Client: The target is a bacterial demethylase: MNKSLSDDWRRHGQEKYLKGAKLIARDYNPYKPGWDHDHCAFCGDTFSMNEGDIKQGYSTIDSYYWICNQCYDDFKDEFEWQIEDMKE

The starting antibody Fv, numbered sequentially along each chain, is: VH: QVQLVQSGAEVKKPGSSVKVSCKASGYTFTFYDLSWVRQAPGQGLEYLGYIQTRPDNPNYNEKFKGRVTITADKSTSTAYMELSSLRSEDTAVYYCARGWGPRGSYFEFTVWGQGTMVTVSS VL: DVVMTQSPLSLPVTLGQPASISCRSSQSLQFRDRNLYFNWFQQRPGQSPRRLIYKVSNRDSGVPDRFSGSGSGTDFTLKISRVEAEDVGVYYCMQYRGGSATFGQGTKLEIK

Consultant: All structures and binding changes here are predictions, not measurements.

Client: VH Gln52 hydrogen-bonds to target Tyr17, and VL Arg97 grazes target Trp9. Is VH Gln52→Glu + VL Arg97→Tyr likely to make the binder stickier?

Consultant: Yes, it is predicted to be far stickier, and becomes the reference. VH Glu52 keeps the bond and also rests against Tyr17, while VL Tyr97 settles against Trp9. Pairing aromatic rings plausibly helps, but neither swap can be credited alone.

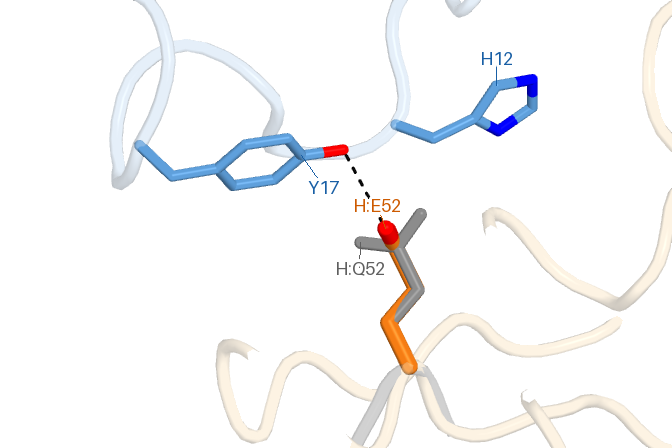
VH Gln52→Glu, with the old side chain gray, the new one orange, and target His12 and Tyr17 blue. Each close-up shows one of several predicted models, with close polar atoms joined by dashes; the text follows the consensus of the predictions, so the two can differ.

Client: VH Glu108 hydrogen-bonds to target His37 and His39. Is VH Glu108→Asn worse at binding than the reference?

Consultant: Yes, far worse in the prediction. Asn108 finds no stable contact and the binder shifts. A shorter, neutral side chain probably cannot hold the histidines.

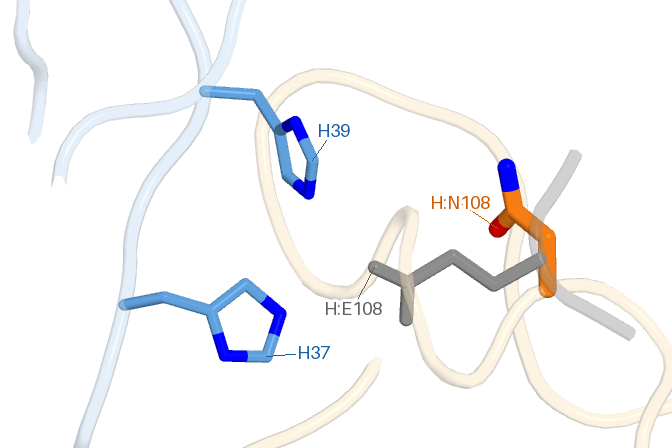
VH Glu108→Asn beside target His37 and His39.

Client: VH Glu52 engages target Tyr17, and VL Phe31 lies against target Trp9, Arg10 and Cys43. Would VH Glu52→Val + VL Phe31→Asp bind any differently?

Consultant: Yes, it is expected to bind much more weakly. The mutant cannot be placed reliably, so its contacts are unknown. Losing either the hydrogen bond or the aromatic cover could be responsible.

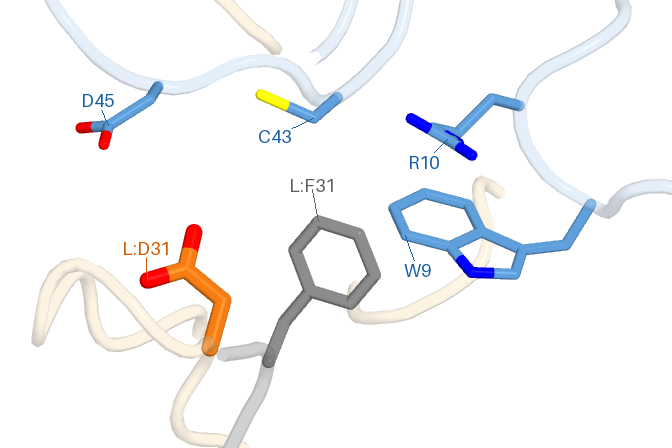
VL Phe31→Asp, overlaid on the reference pose, near target Trp9, Arg10 and Cys43.

Client: VL Leu36 leans on target Asp45, and VL Gly98 skims target Trp9. Which way does binding move with VL Leu36→Tyr + VL Gly98→Ala?

Consultant: Sharply downward, as computed, again without a dependable bound structure. Both residues grow, so crowding is possible, but no contacts confirm it.

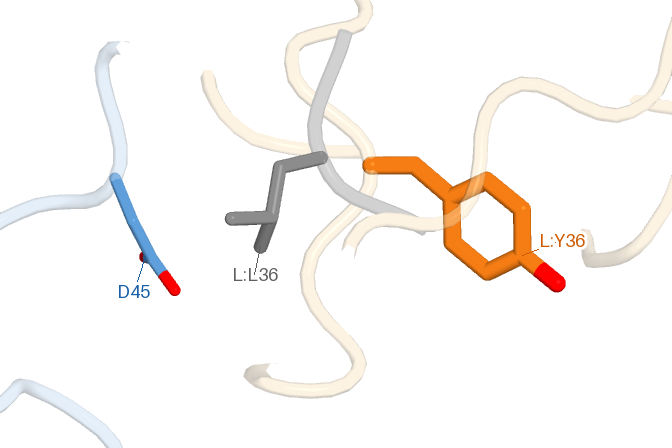
VL Leu36→Tyr, overlaid on the reference pose, near target Asp45.

Client: Take VL Phe31→Tyr, at the ring covering target Trp9, Arg10 and Cys43. Better, worse or a tie?

Consultant: A predicted tie, so the reference stays. Tyrosine still covers Trp9 and Cys43, and meets Arg10 through a hydrogen bond instead. The ring seems to matter more than the hydroxyl.

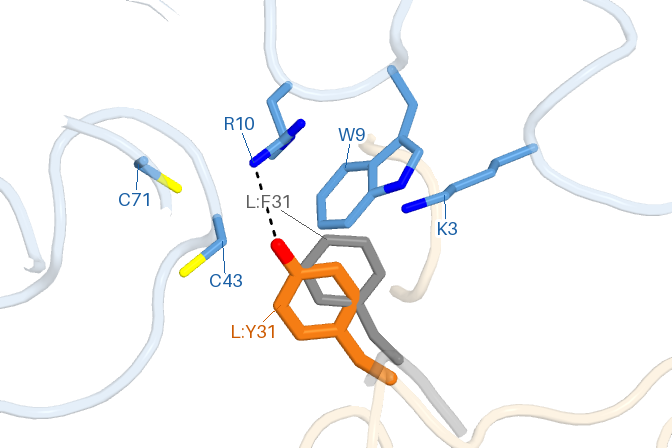
VL Phe31→Tyr among target Trp9, Arg10 and Cys43.

Client: VH Phe31 touches target Tyr31, Lys32 and Trp35, its backbone bonding to Tyr64, while VH Trp100 brushes target His37. Is VH Phe31→Asp + VH Trp100→Leu likely to be stickier?

Consultant: Yes, stickier by prediction, and this becomes the reference. VH Asp31 forms a salt bridge with Lys32 and retains the Trp35 and Tyr64 contacts. VH Leu100 only brushes His37, and VH Tyr32 gains a hydrogen bond to Trp35. Charge pairing may explain the gain, though the swaps come together.

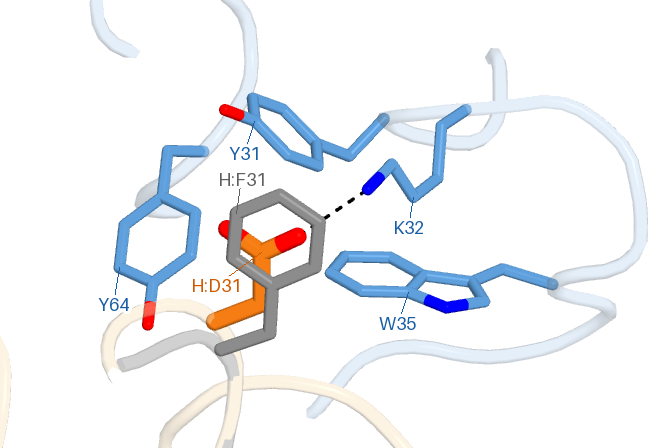
VH Phe31→Asp with target Tyr31, Lys32, Trp35 and Tyr64.

Client: VH Pro102, in CDR-H3, rests on target Trp35. Is VH Pro102→Gly worse than the reference?

Consultant: No, it is modelled as better, and is carried forward. Gly102 bonds backbone to backbone with target His37, as VH Arg103 now does with target His39. VH Leu100 also closes onto target Asp36 and His37. Glycine offers flexibility and the backbone NH that proline lacks, probably letting the loop fit more closely.

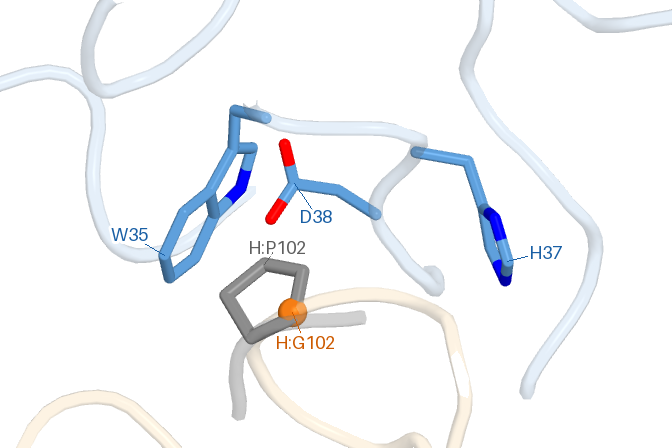
VH Pro102→Gly near target Trp35, His37 and Asp38.

Client: VH Asn57 bonds to the target's His12 backbone and touches its Tyr17. VL Tyr37 bonds to the target's Cys43 backbone and touches its Trp9. Would VH Asn57→Asp + VL Tyr37→Leu change binding?

Consultant: Yes, predicted binding is far weaker. Both hydrogen bonds vanish, although the packing survives and VH Asp57 pairs with target Lys16. That salt bridge apparently cannot offset the losses, which extend to bonds with target Gln70 and Thr46.

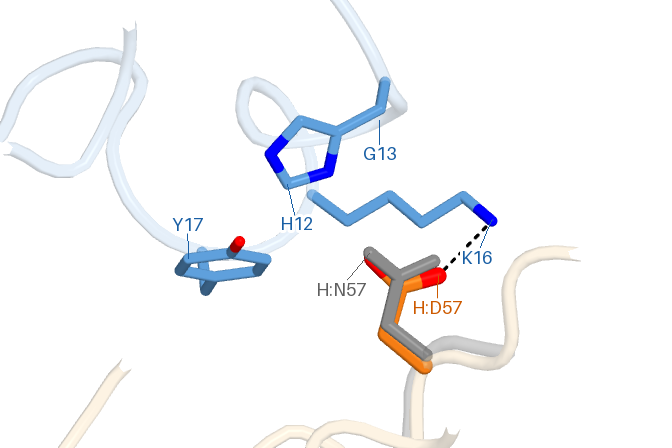
VH Asn57→Asp beside target His12, Lys16 and Tyr17.

Client: VH Glu52 bonds to and rests against target Tyr17, and VL Tyr97 sits on target Trp9. In which direction does VH Glu52→Gln + VL Tyr97→Leu take binding?

Consultant: Downward, by prediction. Both replacements keep those contacts, so the cause is unclear. Elsewhere, VH Arg103 loses its backbone pairing with target His39 and VL Phe31 leaves target Arg10, suggesting a looser fit.

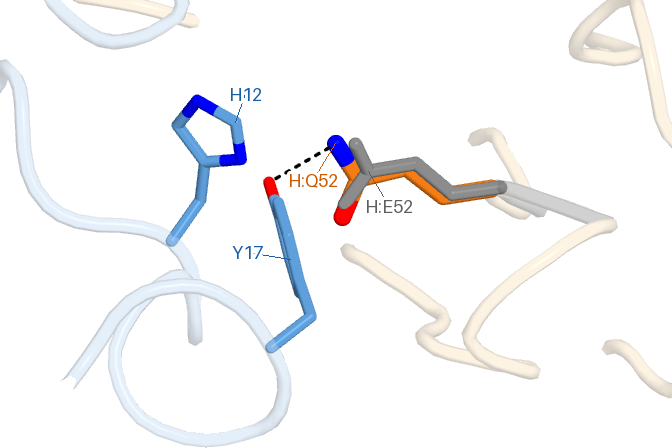
VH Glu52→Gln with target His12 and Tyr17.

Client: VH Arg103 bonds to the target backbone at His39 and Cys40 and lies along Ala41, Tyr64 and Tyr65. VL Arg34 forms a salt bridge with target Asp45. Is VH Arg103→Glu + VL Arg34→Asn better, worse or tied?

Consultant: Tied, as computed, and not adopted. VH Glu103 retains only the tyrosine contacts, VL Asn34 hydrogen-bonds to Asp45, and VH Asn59 picks up target His12. These new contacts may balance the losses.

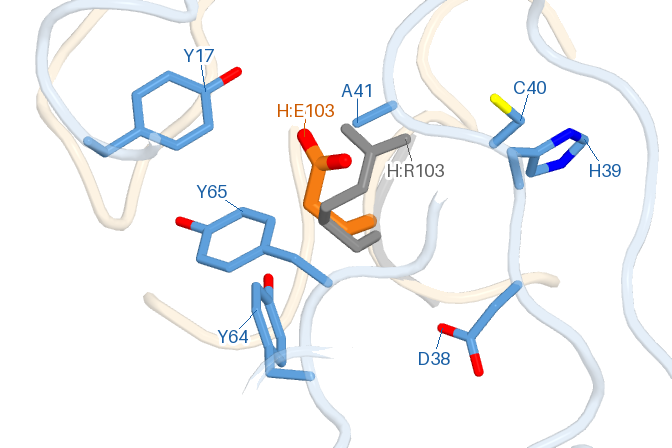
VH Arg103→Glu among target His39, Cys40, Tyr64 and Tyr65.

Client: VH Leu100 covers target Asp36 and His37, and VL Tyr37 meets target Trp9 and Cys43. Is VH Leu100→Gly + VL Tyr37→Leu likely to add stickiness?

Consultant: No, it is expected to be far less sticky. VH Gly100 hardly reaches its partners, and VL Leu37 keeps Trp9 but has no hydroxyl for the Cys43 backbone. Both mutants carrying VL Leu37 fare badly, which implicates that swap without isolating it.

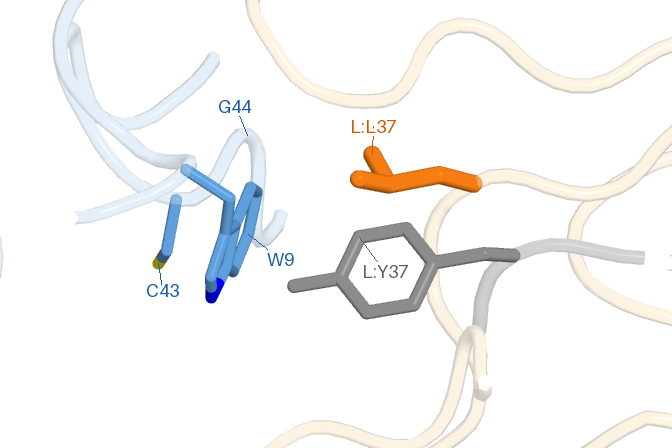
VL Tyr37→Leu near target Trp9, Cys43 and Gly44.

Client: VH Asn57 contacts target Tyr17 and the His12 backbone. Does VH Asn57→Leu bind worse than the reference?

Consultant: No, it is modelled as equivalent, and the reference stands. Leucine rests on target Gly13 instead. The asparagine's hydrogen bond thus looks dispensable, casting more suspicion on VL Leu37 in the earlier pair.

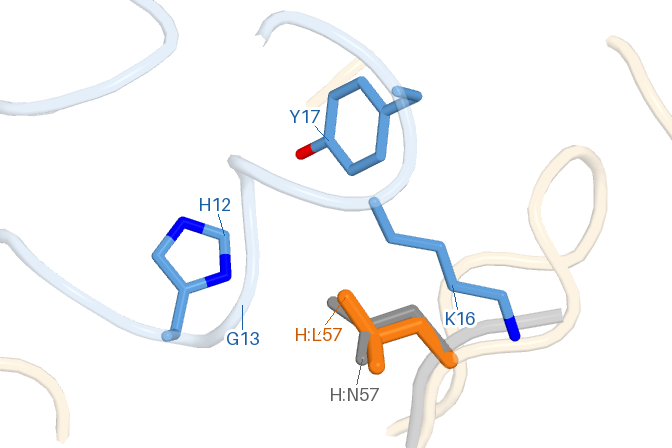
VH Asn57→Leu beside target His12, Gly13 and Tyr17.

Client: VH Leu100 lies on target Asp36 and His37, while VH Arg103 spans target His39 to Ala41, Tyr64 and Tyr65. Would VH Leu100→Arg + VH Arg103→Tyr bind differently?

Consultant: Yes, more weakly in the prediction. VH Arg100 gains a salt bridge to Asp36, and VH Tyr103 trades the tyrosines for target Trp9, His12 and Phe42. VH Gly102, however, loses its backbone bond to His37, so the loop may sit less well despite the new contacts.

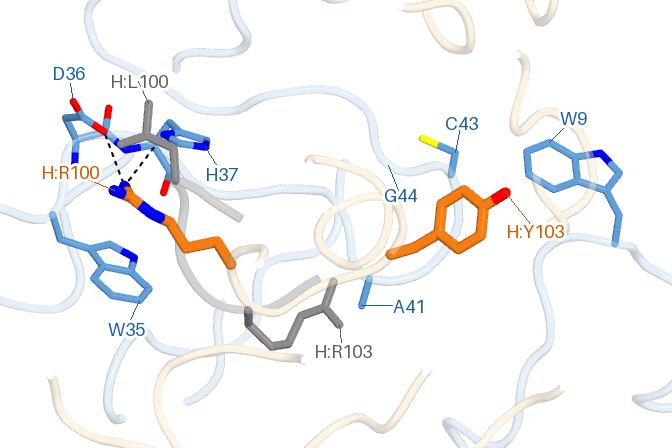
VH Leu100→Arg + VH Arg103→Tyr, with the reference overlaid on the mutant's pose, near target Trp9, Asp36, His37 and Ala41.

Client: VL Phe31 still covers target Trp9, Arg10 and Cys43. Which way does VL Phe31→Tyr move binding in the present reference?

Consultant: Neither way appreciably, as predicted, so phenylalanine stays. Tyrosine again keeps Trp9 and Cys43 and hydrogen-bonds to Arg10, apparently an even trade.

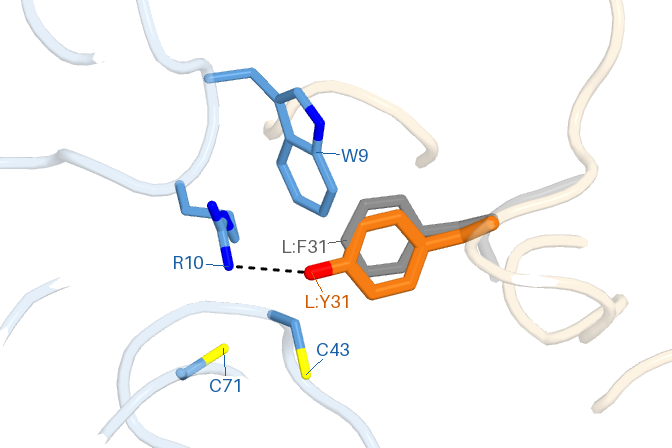
VL Phe31→Tyr with target Trp9, Arg10, Cys43 and Cys71.

Client: VH Glu108→Tyr + VL Phe31→Ile replaces the glutamate bonded to target His37 and His39, along with that same ring. Better, worse or a tie?

Consultant: Far worse, by computation. VH Tyr108 leans on His39 without the hydrogen bonds, VL Ile31 has no lasting contact, and VH Gly102 lets go of His37. Hydrophobic bulk seems a poor substitute, although the swaps' effects cannot be separated.

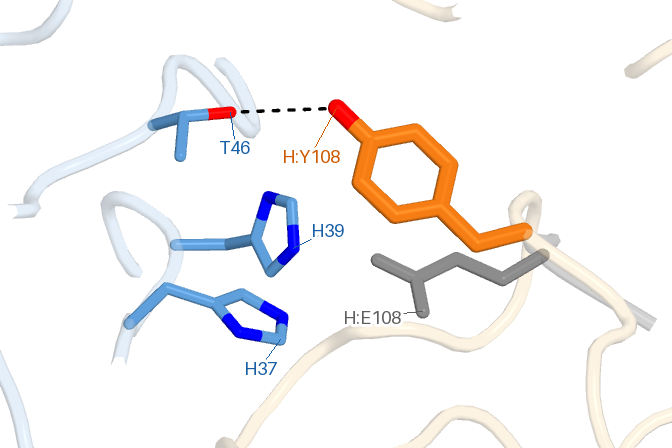
VH Glu108→Tyr near target His37, His39 and Thr46.

Client: VL Leu36 rests against target Asp45. Is VL Leu36→Asn likely to make the binder stickier?

Consultant: No, predicted binding is about unchanged, so leucine stays. Asparagine hydrogen-bonds to Asp45, suggesting that a similarly sized polar residue serves equally well.

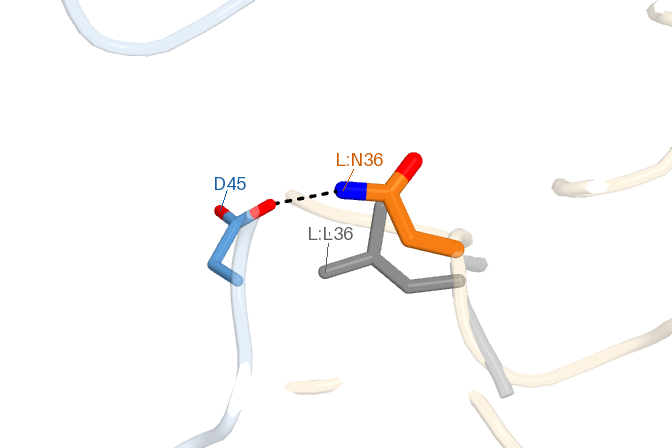
VL Leu36→Asn beside target Asp45.

Client: Which design ranks best overall?

Consultant: The one carrying VH Phe31→Asp + VH Gln52→Glu + VH Trp100→Leu + VH Pro102→Gly + VL Arg97→Tyr. Its interface is confidently modelled, and it is predicted to bind far better than the start. Its sequence is: VH: QVQLVQSGAEVKKPGSSVKVSCKASGYTFTDYDLSWVRQAPGQGLEYLGYIETRPDNPNYNEKFKGRVTITADKSTSTAYMELSSLRSEDTAVYYCARGLGGRGSYFEFTVWGQGTMVTVSS VL: DVVMTQSPLSLPVTLGQPASISCRSSQSLQFRDRNLYFNWFQQRPGQSPRRLIYKVSNRDSGVPDRFSGSGSGTDFTLKISRVEAEDVGVYYCMQYYGGSATFGQGTKLEIK

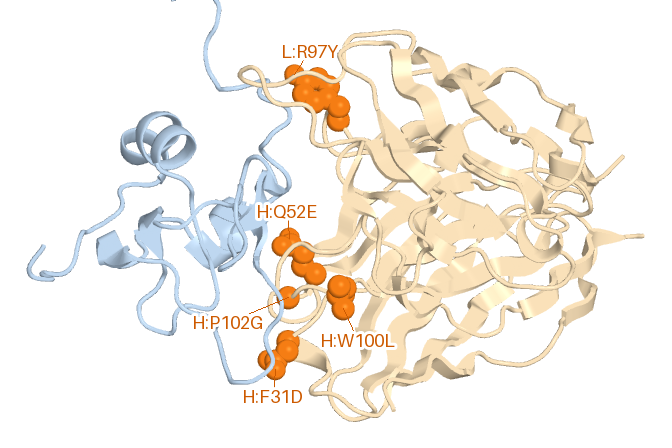
The final complex, with the target pale blue, the binder pale orange and side chains differing from the start as orange spheres.

Client: What does this target want from a binder?

Consultant: The predictions favor glutamate at VH 108 for target His37 and His39, and glycine at VH 102 for backbone pairing along that stretch. Single swaps support both. Around target Trp9 and Cys43 they favor aromatics: phenylalanine or tyrosine at VL 31, and tyrosine at VL 37 and VL 97. They also favor VH Asp31 facing target Lys32, VH Glu52 at target Tyr17, and VH Leu100 over target Asp36 and His37. These preferences and the aromatic ones rest mostly on paired swaps.

VH 57, VH 103, VL 34 and VL 36 tolerate some change. The predictions argue against replacing VH Glu108, stripping the rings around target Trp9, enlarging VL 36 and VL 98 together, or accepting a new salt bridge at the cost of hydrogen bonds to the target's backbone.